The target was a transcriptional regulatory protein from Dictyoglomus, possibly a single domain of it.

Target sequence: MKKILIVEDEQNVRGLIKETLEFLNKYEIHEAGTGKEALEKIKELNPDLVILDIMLPDIDGYTICEQIKEDPSLNSLVLILTARSSDLDKRVGYSMGADDYMTKPFGLADLITRVENLLGE

Starting minibinder sequence: MELKKMSKEEAKKFVKKILSLLSKKEPIREGDEDELEEYYYFFSKELFKEAAKYAKKAGLSKNAFIETLARLEEAMREIFEEIKKKAEQ

Here is the predicted structure of the unmutated complex.
């Protein structure tokens, strides 16, 4: 069963993503509310997908994405969440190794489609 | 919800109906984009719940449900863009 880590500090948004993906009944869902918690769980779980909000209270989400992609022991795909959708913001995310990108506010059908596309479901 | 492909107009009518029912309980706060975005997530959650309940009752396939949800969320985005433009006037 594929493992997904949701990294989002806002509990309502994090819970919405979790509930939506659990509806699919295909994934093992894990959560982190801070960047520090996320890094610990990433090393512990080596998740197949990290859904990563850039705006975390402690660590820049782009830094986390870069650390994931630079660590050869990790195989995680990264889906970035951001409040900004400028072409520049997207280029920065992809230059740090992100595999896909979703702007806030996001649609739940779009979330499902992107997750399934990334994980081959 | 009767699902052959939901038209754009049918999706708008459904979303407006749900929005009308919810706004009696939690009115939309115009004039602040952050508050409108917060309401969008609240409404998105409620729309998902109603759509999922309906899909279960109707025996919809997962793919039919996801397609329906995509059309409803497209309508929701358009309605919220209309609300945002009205608040700017």
């Amino acid at each position: 069963m594929k493992k997904i880590l949701i990294v989002e500090d806002e509990q309502n948004v994090r819970g919405l993503i979790k509930e939506t993906l659990e509806f699919l009944n295909k994934y093992e869902i894990h959560e982190a509310g801070t960047g520090k918690e996320a890094l610990e769980k990433i090393k512990e779980l080596n998740p197949d997908l990290v859904i990563l909000d850039i705006m975390l209270p402690d660590i820049d989400g782009y830094t986390i994405c870069e650390q994931i992609k630079e660590d050869p022991s990790l195989n995680s795909l990264v889906l970035i969440l951001t409040a900004r959708s400028s072409d520049l913001d997207k280029r920065v995310g992809y230059s740090m190794g992100a595999d896909d990108y979703m702007t806030k506010p996001f649609g739940l059908a779009d979330l499902i489609t992107r997750v399934e596309n990334l994980l081959g479901e | 919800m009767e699902l052959k492909k939901m038209s754009k107009e049918e999706a708008k009518k459904f979303v407006k109906k749900i929005l009308s029912l919810l706004s009696k309980k939690e009115p939309i706060r115009e004039g602040d984009e952050d508050e409108l975005e917060e309401y969008y997530y609240f409404f998105s959650k409620e729309l998902f719940k109603e759509a999922a309940k309906y899909a279960k009752k109707a025996g919809l396939s997962k793919n039919a449900f996801i397609e329906t949800l995509a059309r409803l969320e497209e309508a929701m985005r358009e309605i919220f863009e209309e609300i945002k433009k009205k608040a700017e006037q």

All structures and binding changes described here were predicted by computation, and none was observed experimentally.

## Candidate 1: F48→D, E73→R

Binder F48, in helix 2, lay against target T20, F23 and L108. Binder E73, in helix 3, touched target G107 and L108 and hydrogen-bonded to the backbone of L108 and A109. By the score, the candidate was far inferior to the starting design, which remained the incumbent. No reliable binding mode emerged. Aspartate probably suited the hydrophobic patch poorly, and arginine could not accept hydrogen bonds as glutamate did.

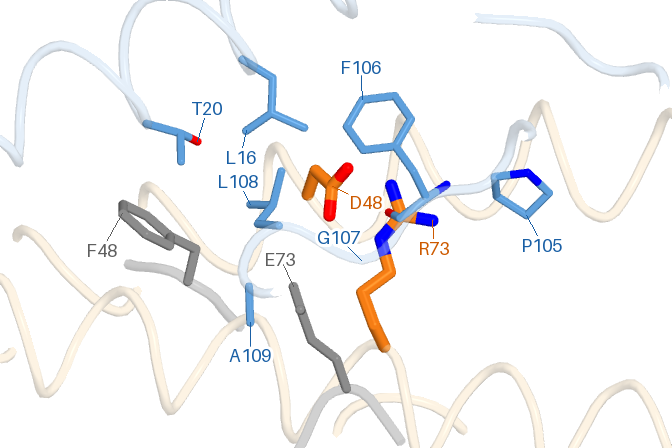
E73→R and F48→D near target T20, L108 and A109, with old side chains gray, new ones orange and target residues blue. In every panel, a dashed line is a polar contact in that particular model; the discussion ignores those that don't recur across predictions.

## Candidate 2: Y41→R, K45→R

In binder helix 2, Y41 rested on target P105 and F106, and K45 on target L16. This pair scored as inferior to the incumbent. The binder's placement became uncertain, perhaps because a flexible, charged group replaced a ring on a nonpolar surface.

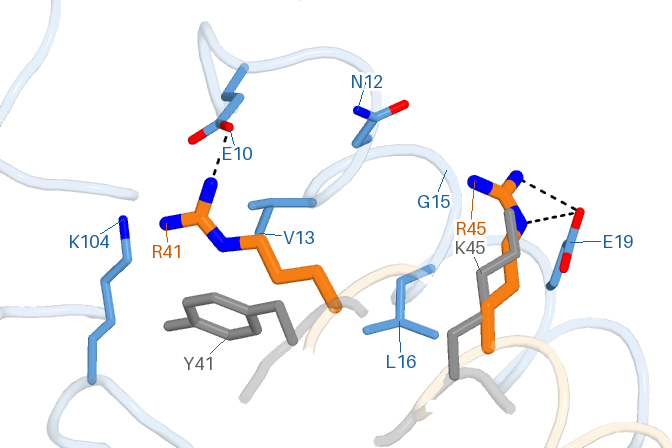
K45→R and Y41→R near target V13, L16 and K104.

## Candidate 3: F48→D, F65→M

Binder F48 and F65, from helices 2 and 3, both touched target F23. The score put the candidate far below the incumbent, and no dependable complex was predicted. F48→D was shared with candidate 1, making a buried charge the likelier cause, though it was not tested alone.

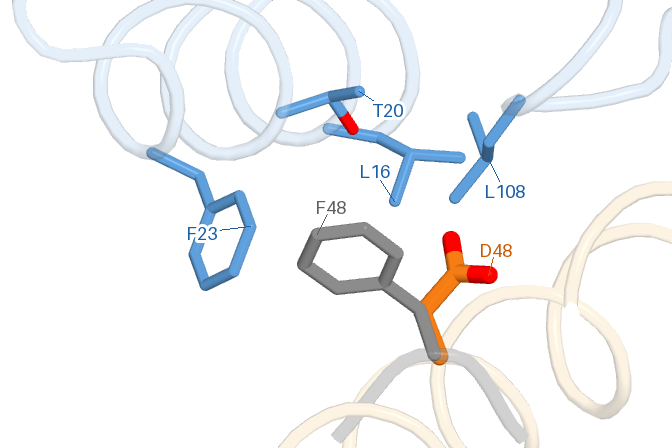
F48→D laid onto the earlier design's pose, near target T20, F23 and L108.

## Candidate 4: Y41→F, E73→D

Binder Y41 touched target P105 and F106, while binder E73 bonded to the backbone of target L108 and A109. Superior by the score, this candidate became the incumbent.

F41 kept the old contacts and added target V13, L16 and K104. D73 kept its backbone bonds and its contact with G107, but no longer leaned on L108. Binder S44 replaced K45 against target L16, and binder F48 reached target E19. Losing the hydroxyl may have let the ring settle deeper, although the shorter acid could also have contributed.

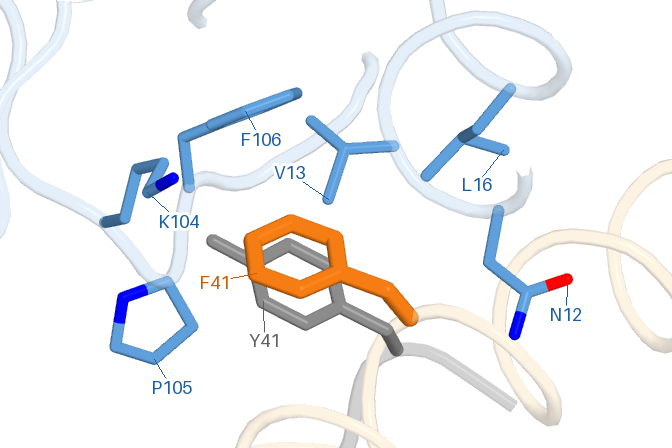
Y41→F among target V13, L16, K104, P105 and F106.

## Candidate 5: A52→K, R71→V

Binder A52, in helix 2, touched target F23; R71, in helix 3, had no stable target contact. The result was superior by the score, and both mutations were carried forward.

K52 still met F23, possibly offering it more aliphatic surface, and V71 stayed off the target. Binder K62 gained a hydrogen bond to the backbone of target L24 and no longer sat close to the like charge of target K26. Those changes may have outweighed binder F41 and S44 losing target L16.

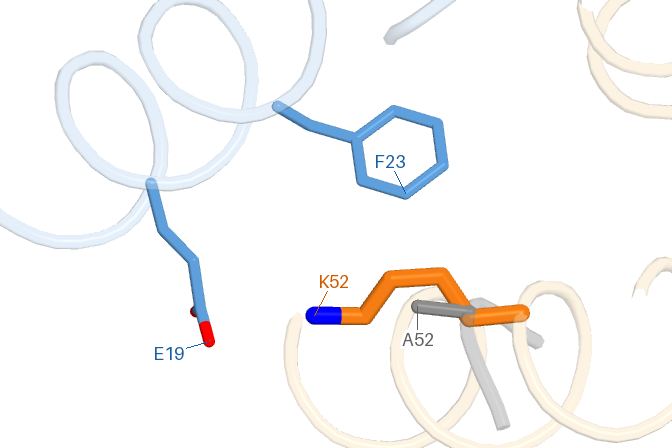
A52→K beside target E19 and F23.

## Candidate 6: Y40→K, F65→I

Binder Y40, in helix 2, covered target P105, and binder F65 met target F23. This candidate proved far inferior to the incumbent by the score. It could not be placed with confidence. Both mutations removed an aromatic ring from the interface, and either could have been responsible.

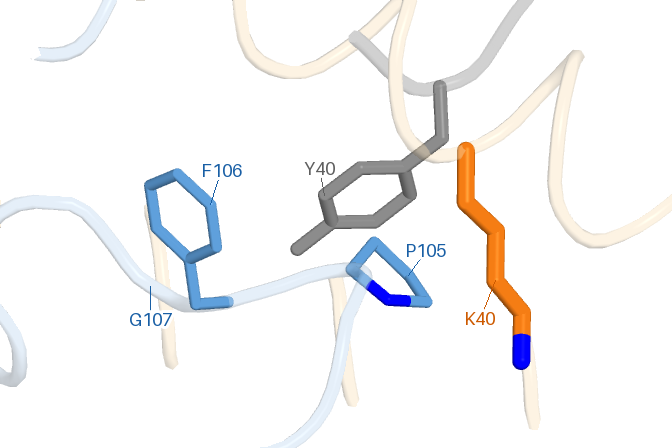
Y40→K near target P105, F106 and G107.

## Candidate 7: K52→E, A70→I

Binder K52 lay on target F23, while A70, in helix 3, only grazed target A109. The score rated the pair far inferior, and the predicted arrangement was unreliable. Glutamate may have been repelled by nearby target E19, or isoleucine may have crowded A109.

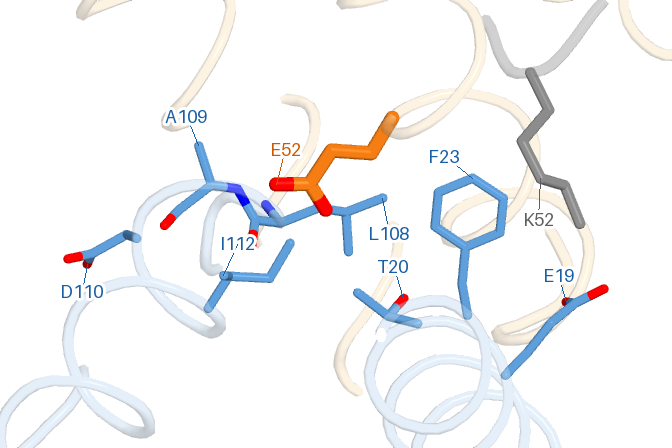
K52→E laid onto the earlier design's pose, near target E19, T20 and F23.

## Candidate 8: F41→Y, F42→P

Binder F41 contacted target V13, K104, P105 and F106; its neighbor F42 made no lasting target contact. By the score, the incumbent held against an inferior candidate. Y41 lost K104, and P42 just brushed target N12. The restored hydroxyl may have fitted poorly, and proline could have disturbed helix 2.

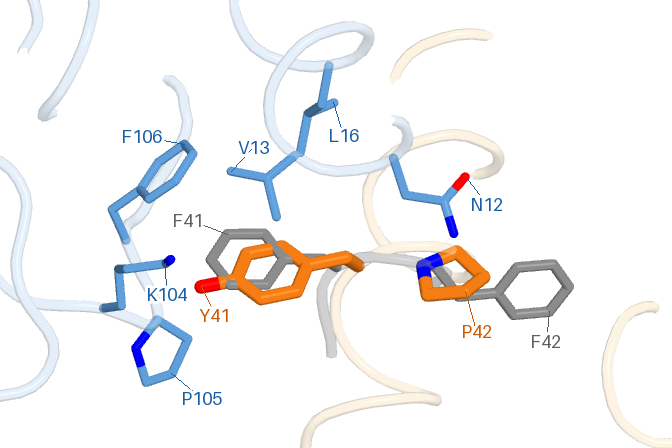
F41→Y and F42→P near target N12, V13, K104 and P105.

## Candidate 9: I66→A, A70→S

In binder helix 3, I66 pressed against target I112, and A70 lightly touched target A109. The candidate scored as far inferior. A66 no longer held any target contact, while S70 kept the faint one with A109. Loss of the hydrophobic pairing with I112 was the most plausible explanation.

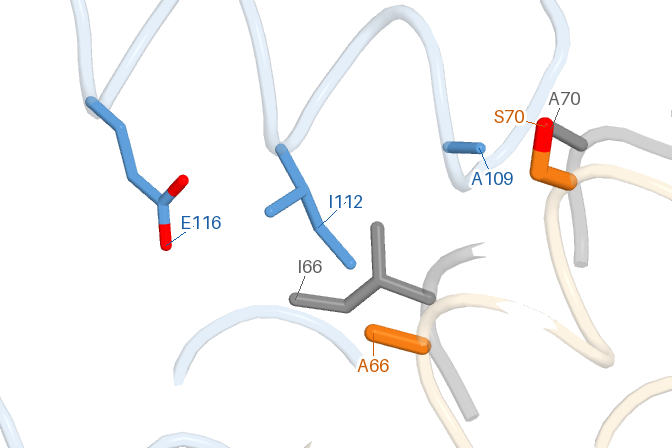
I66→A and A70→S near target A109, I112 and E116.

## Candidate 10: F41→L, L69→Y

Binder F41 sat between target V13 and the K104–F106 loop. Binder L69, in helix 3, skimmed target L108, A109 and I112. Against the incumbent, this pair was far inferior by the score and gave no trustworthy complex. Leucine may have underfilled the ring's site, or tyrosine may have been too bulky at 69.

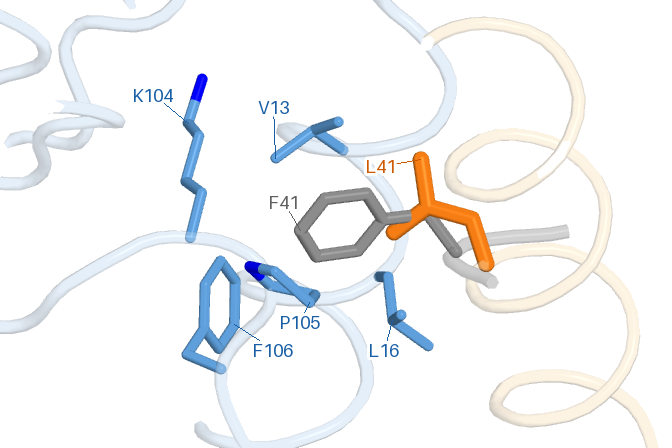
F41→L among target V13, L16, P105 and F106.

## Candidate 11: D34→E, F65→Y

Binder D34, in helix 2, had no regular target partner, and binder F65 rested on target F23. The score judged the candidate far inferior.

Y65 kept F23, added target L24 and hydrogen-bonded to the backbone of target T20; E34 stayed clear. Binder Y40, F48 and A55 gained target F106, L16 and F23, respectively, but F48 lost F23. The hydroxyl may have shifted the packing around F23 unfavorably, though the contacts alone did not explain so large a drop.

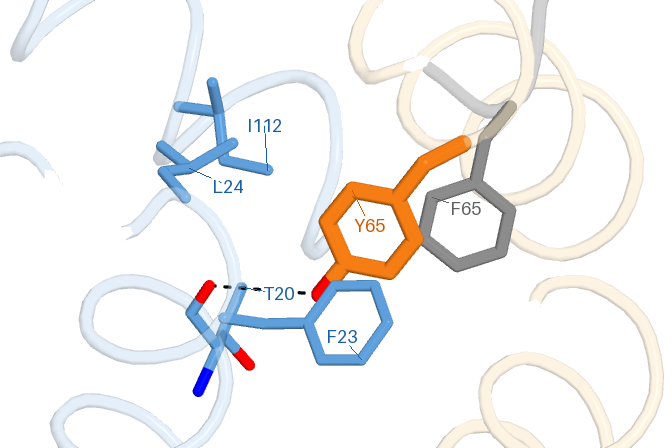
F65→Y beside target T20, F23 and L24.

## Candidate 12: Y40→M, F41→L

Binder Y40 and F41 both touched target P105, with F41 also reaching V13, K104 and F106. A far inferior score left the incumbent in place. No clear binding mode was found, suggesting that hydrophobicity alone could not replace this pair of flat rings.

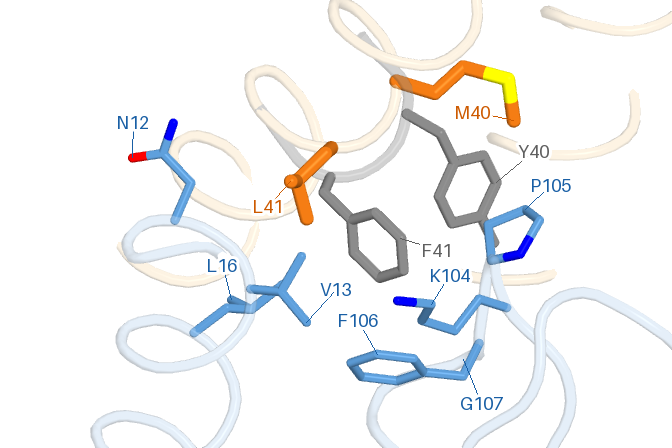
F41→L and Y40→M near target V13, K104, P105 and F106.

## Candidate 13: Y40→L, A70→L

Binder Y40 lay over target P105, and binder A70 was at the edge of contact with target A109. The mutations made a candidate far inferior by the score, with an uncertain position on the target. Losing the ring at 40 and adding bulk at 70 both echoed earlier setbacks, but their effects could not be separated.

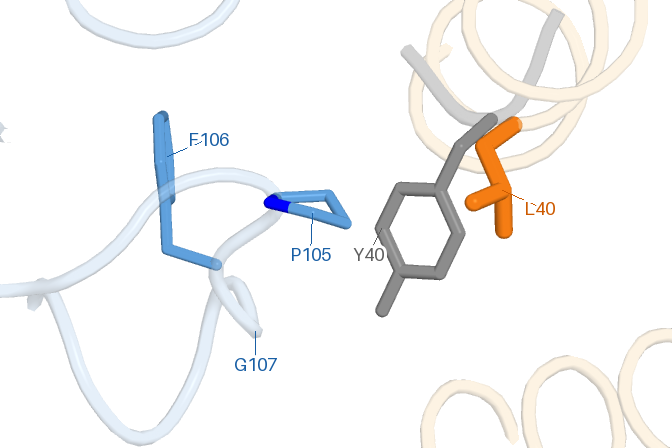
Y40→L near target P105, F106 and G107.

## Candidate 14: E30→A, K84→R

Neither binder E30, in a loop, nor K84, in helix 3, had a persistent target contact. The candidate was superior by the score and took over as the incumbent. A30 and R84 also stayed off the target, so the contacts did not explain the gain.

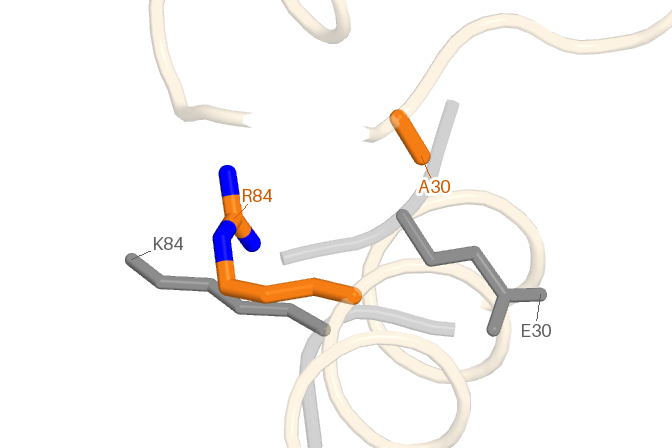
K84→R and E30→A, with no target residue close enough to draw.

## Candidate 15: K52→F, D73→E

Binder K52 touched target F23, and binder D73 met target G107 while bonding to the backbone of L108 and A109. By the score, this pair was far inferior. The complex could not be modelled reliably. Phenylalanine may have crowded F23, or the longer acid may have fitted this incumbent poorly, although glutamate had made those bonds in the starting design.

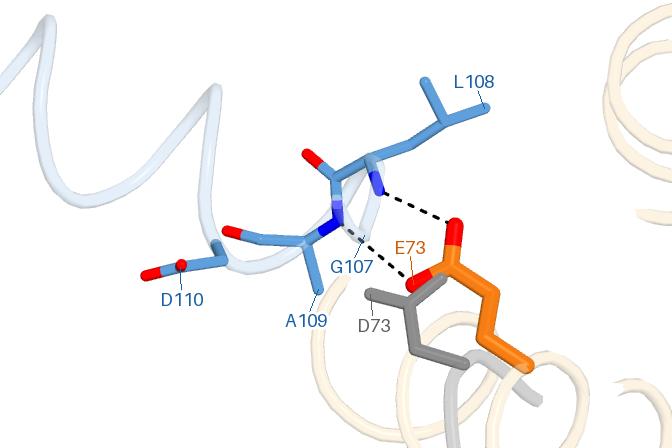
D73→E near target G107, L108, A109 and D110.

## Candidate 16: E2→N, E37→V, F42→L, F43→L

Binder E37, in helix 2, touched target K104. Binder E2, in a loop, and F42 and F43, in helix 2, had no consistent target contacts. Scoring as superior, the candidate became the incumbent with all four mutations.

V37 contacted both K104 and P105, L42 grazed target N12, and binder Y40 added target F106. N2 and L43 stayed off the target. Better nonpolar coverage of the K104–F106 loop may have helped, but no single mutation could be credited.

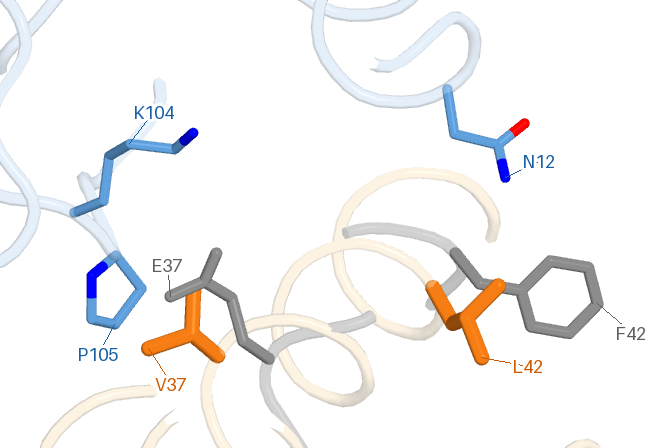
E37→V and F42→L near target N12, K104 and P105.

## Candidate 17: K62→L, F65→A

In binder helix 3, K62 hydrogen-bonded to the backbone of target L24, and F65 touched target F23. The score was essentially level with that of the incumbent, which was retained.

L62 lay against F23 and L24, A65 still touched F23, and binder L69 lost target A109. Leucine may have made up for the lost ring and hydrogen bond. A ring at 65 was thus dispensable, at least in this combination.

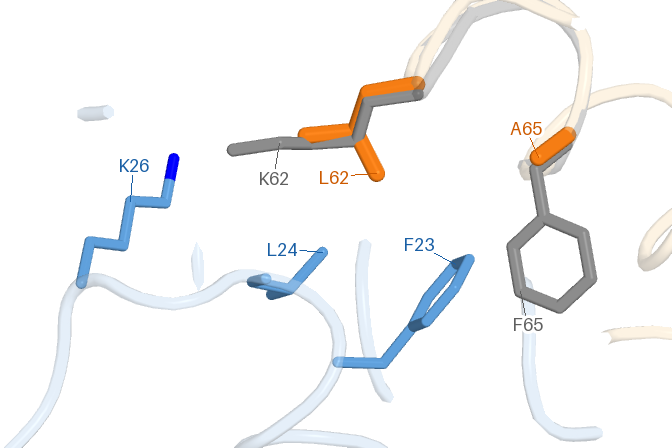
K62→L and F65→A near target F23, L24 and K26.

## Candidate 18: E33→L, F41→Y

Binder E33, in helix 2, made no sustained target contact, while binder F41 touched target V13, K104, P105 and F106. The candidate came out far inferior by the score.

Y41 kept the same partners and L33 had none, but binder V37 lost target K104 and binder Y40 lost target F106. The hydroxyl may have loosened neighboring packing, consistent with candidates 4 and 8, although an effect of L33 could not be excluded.

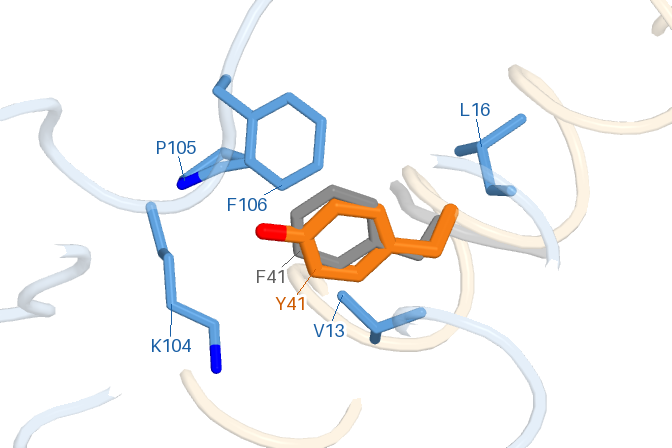
F41→Y among target V13, K104, P105 and F106.

## The final design

Candidate 16 was the best overall, far superior to the start by the score and with a confidently predicted interface. It carried E2→N, E30→A, E37→V, Y41→F, F42→L, F43→L, A52→K, R71→V, E73→D and K84→R.

Final sequence: MNLKKMSKEEAKKFVKKILSLLSKKEPIRAGDEDELVEYYFLLSKELFKEAKKYAKKAGLSKNAFIETLAVLDEAMREIFEEIRKKAEQ

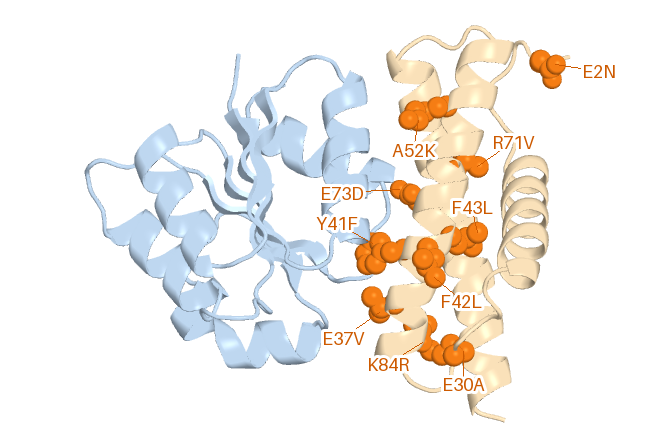
The final complex, with the target pale blue, the binder pale orange and side chains that differ from the start as orange spheres.

## What the target wants

The predictions favored nonpolar coverage of the target's K104–F106 loop by binder V37, Y40 and F41, with rings at 40 and 41. Phenylalanine, which also reached target V13, fared best at 41.

Around target F23, they favored binder F48, which also covered target E19, T20 and L108, flanked by K52 and F65. Binder K62 bonded to the backbone of target L24, though leucine there with alanine at 65 did about as well.

Along helix 3, the favored arrangement put hydrophobic I66 on target I112 and L69 on target A109, and kept position 70 as alanine. A short acid, D73, accepted backbone hydrogen bonds from target L108, A109 and D110.

The predictions argued against charge at binder 41 or 48, nonaromatic residues at 40, tyrosine at 41 or 65, trimming I66, added bulk at 69 or 70, and arginine at 73. Because every candidate combined mutations, each of these preferences remained an inference.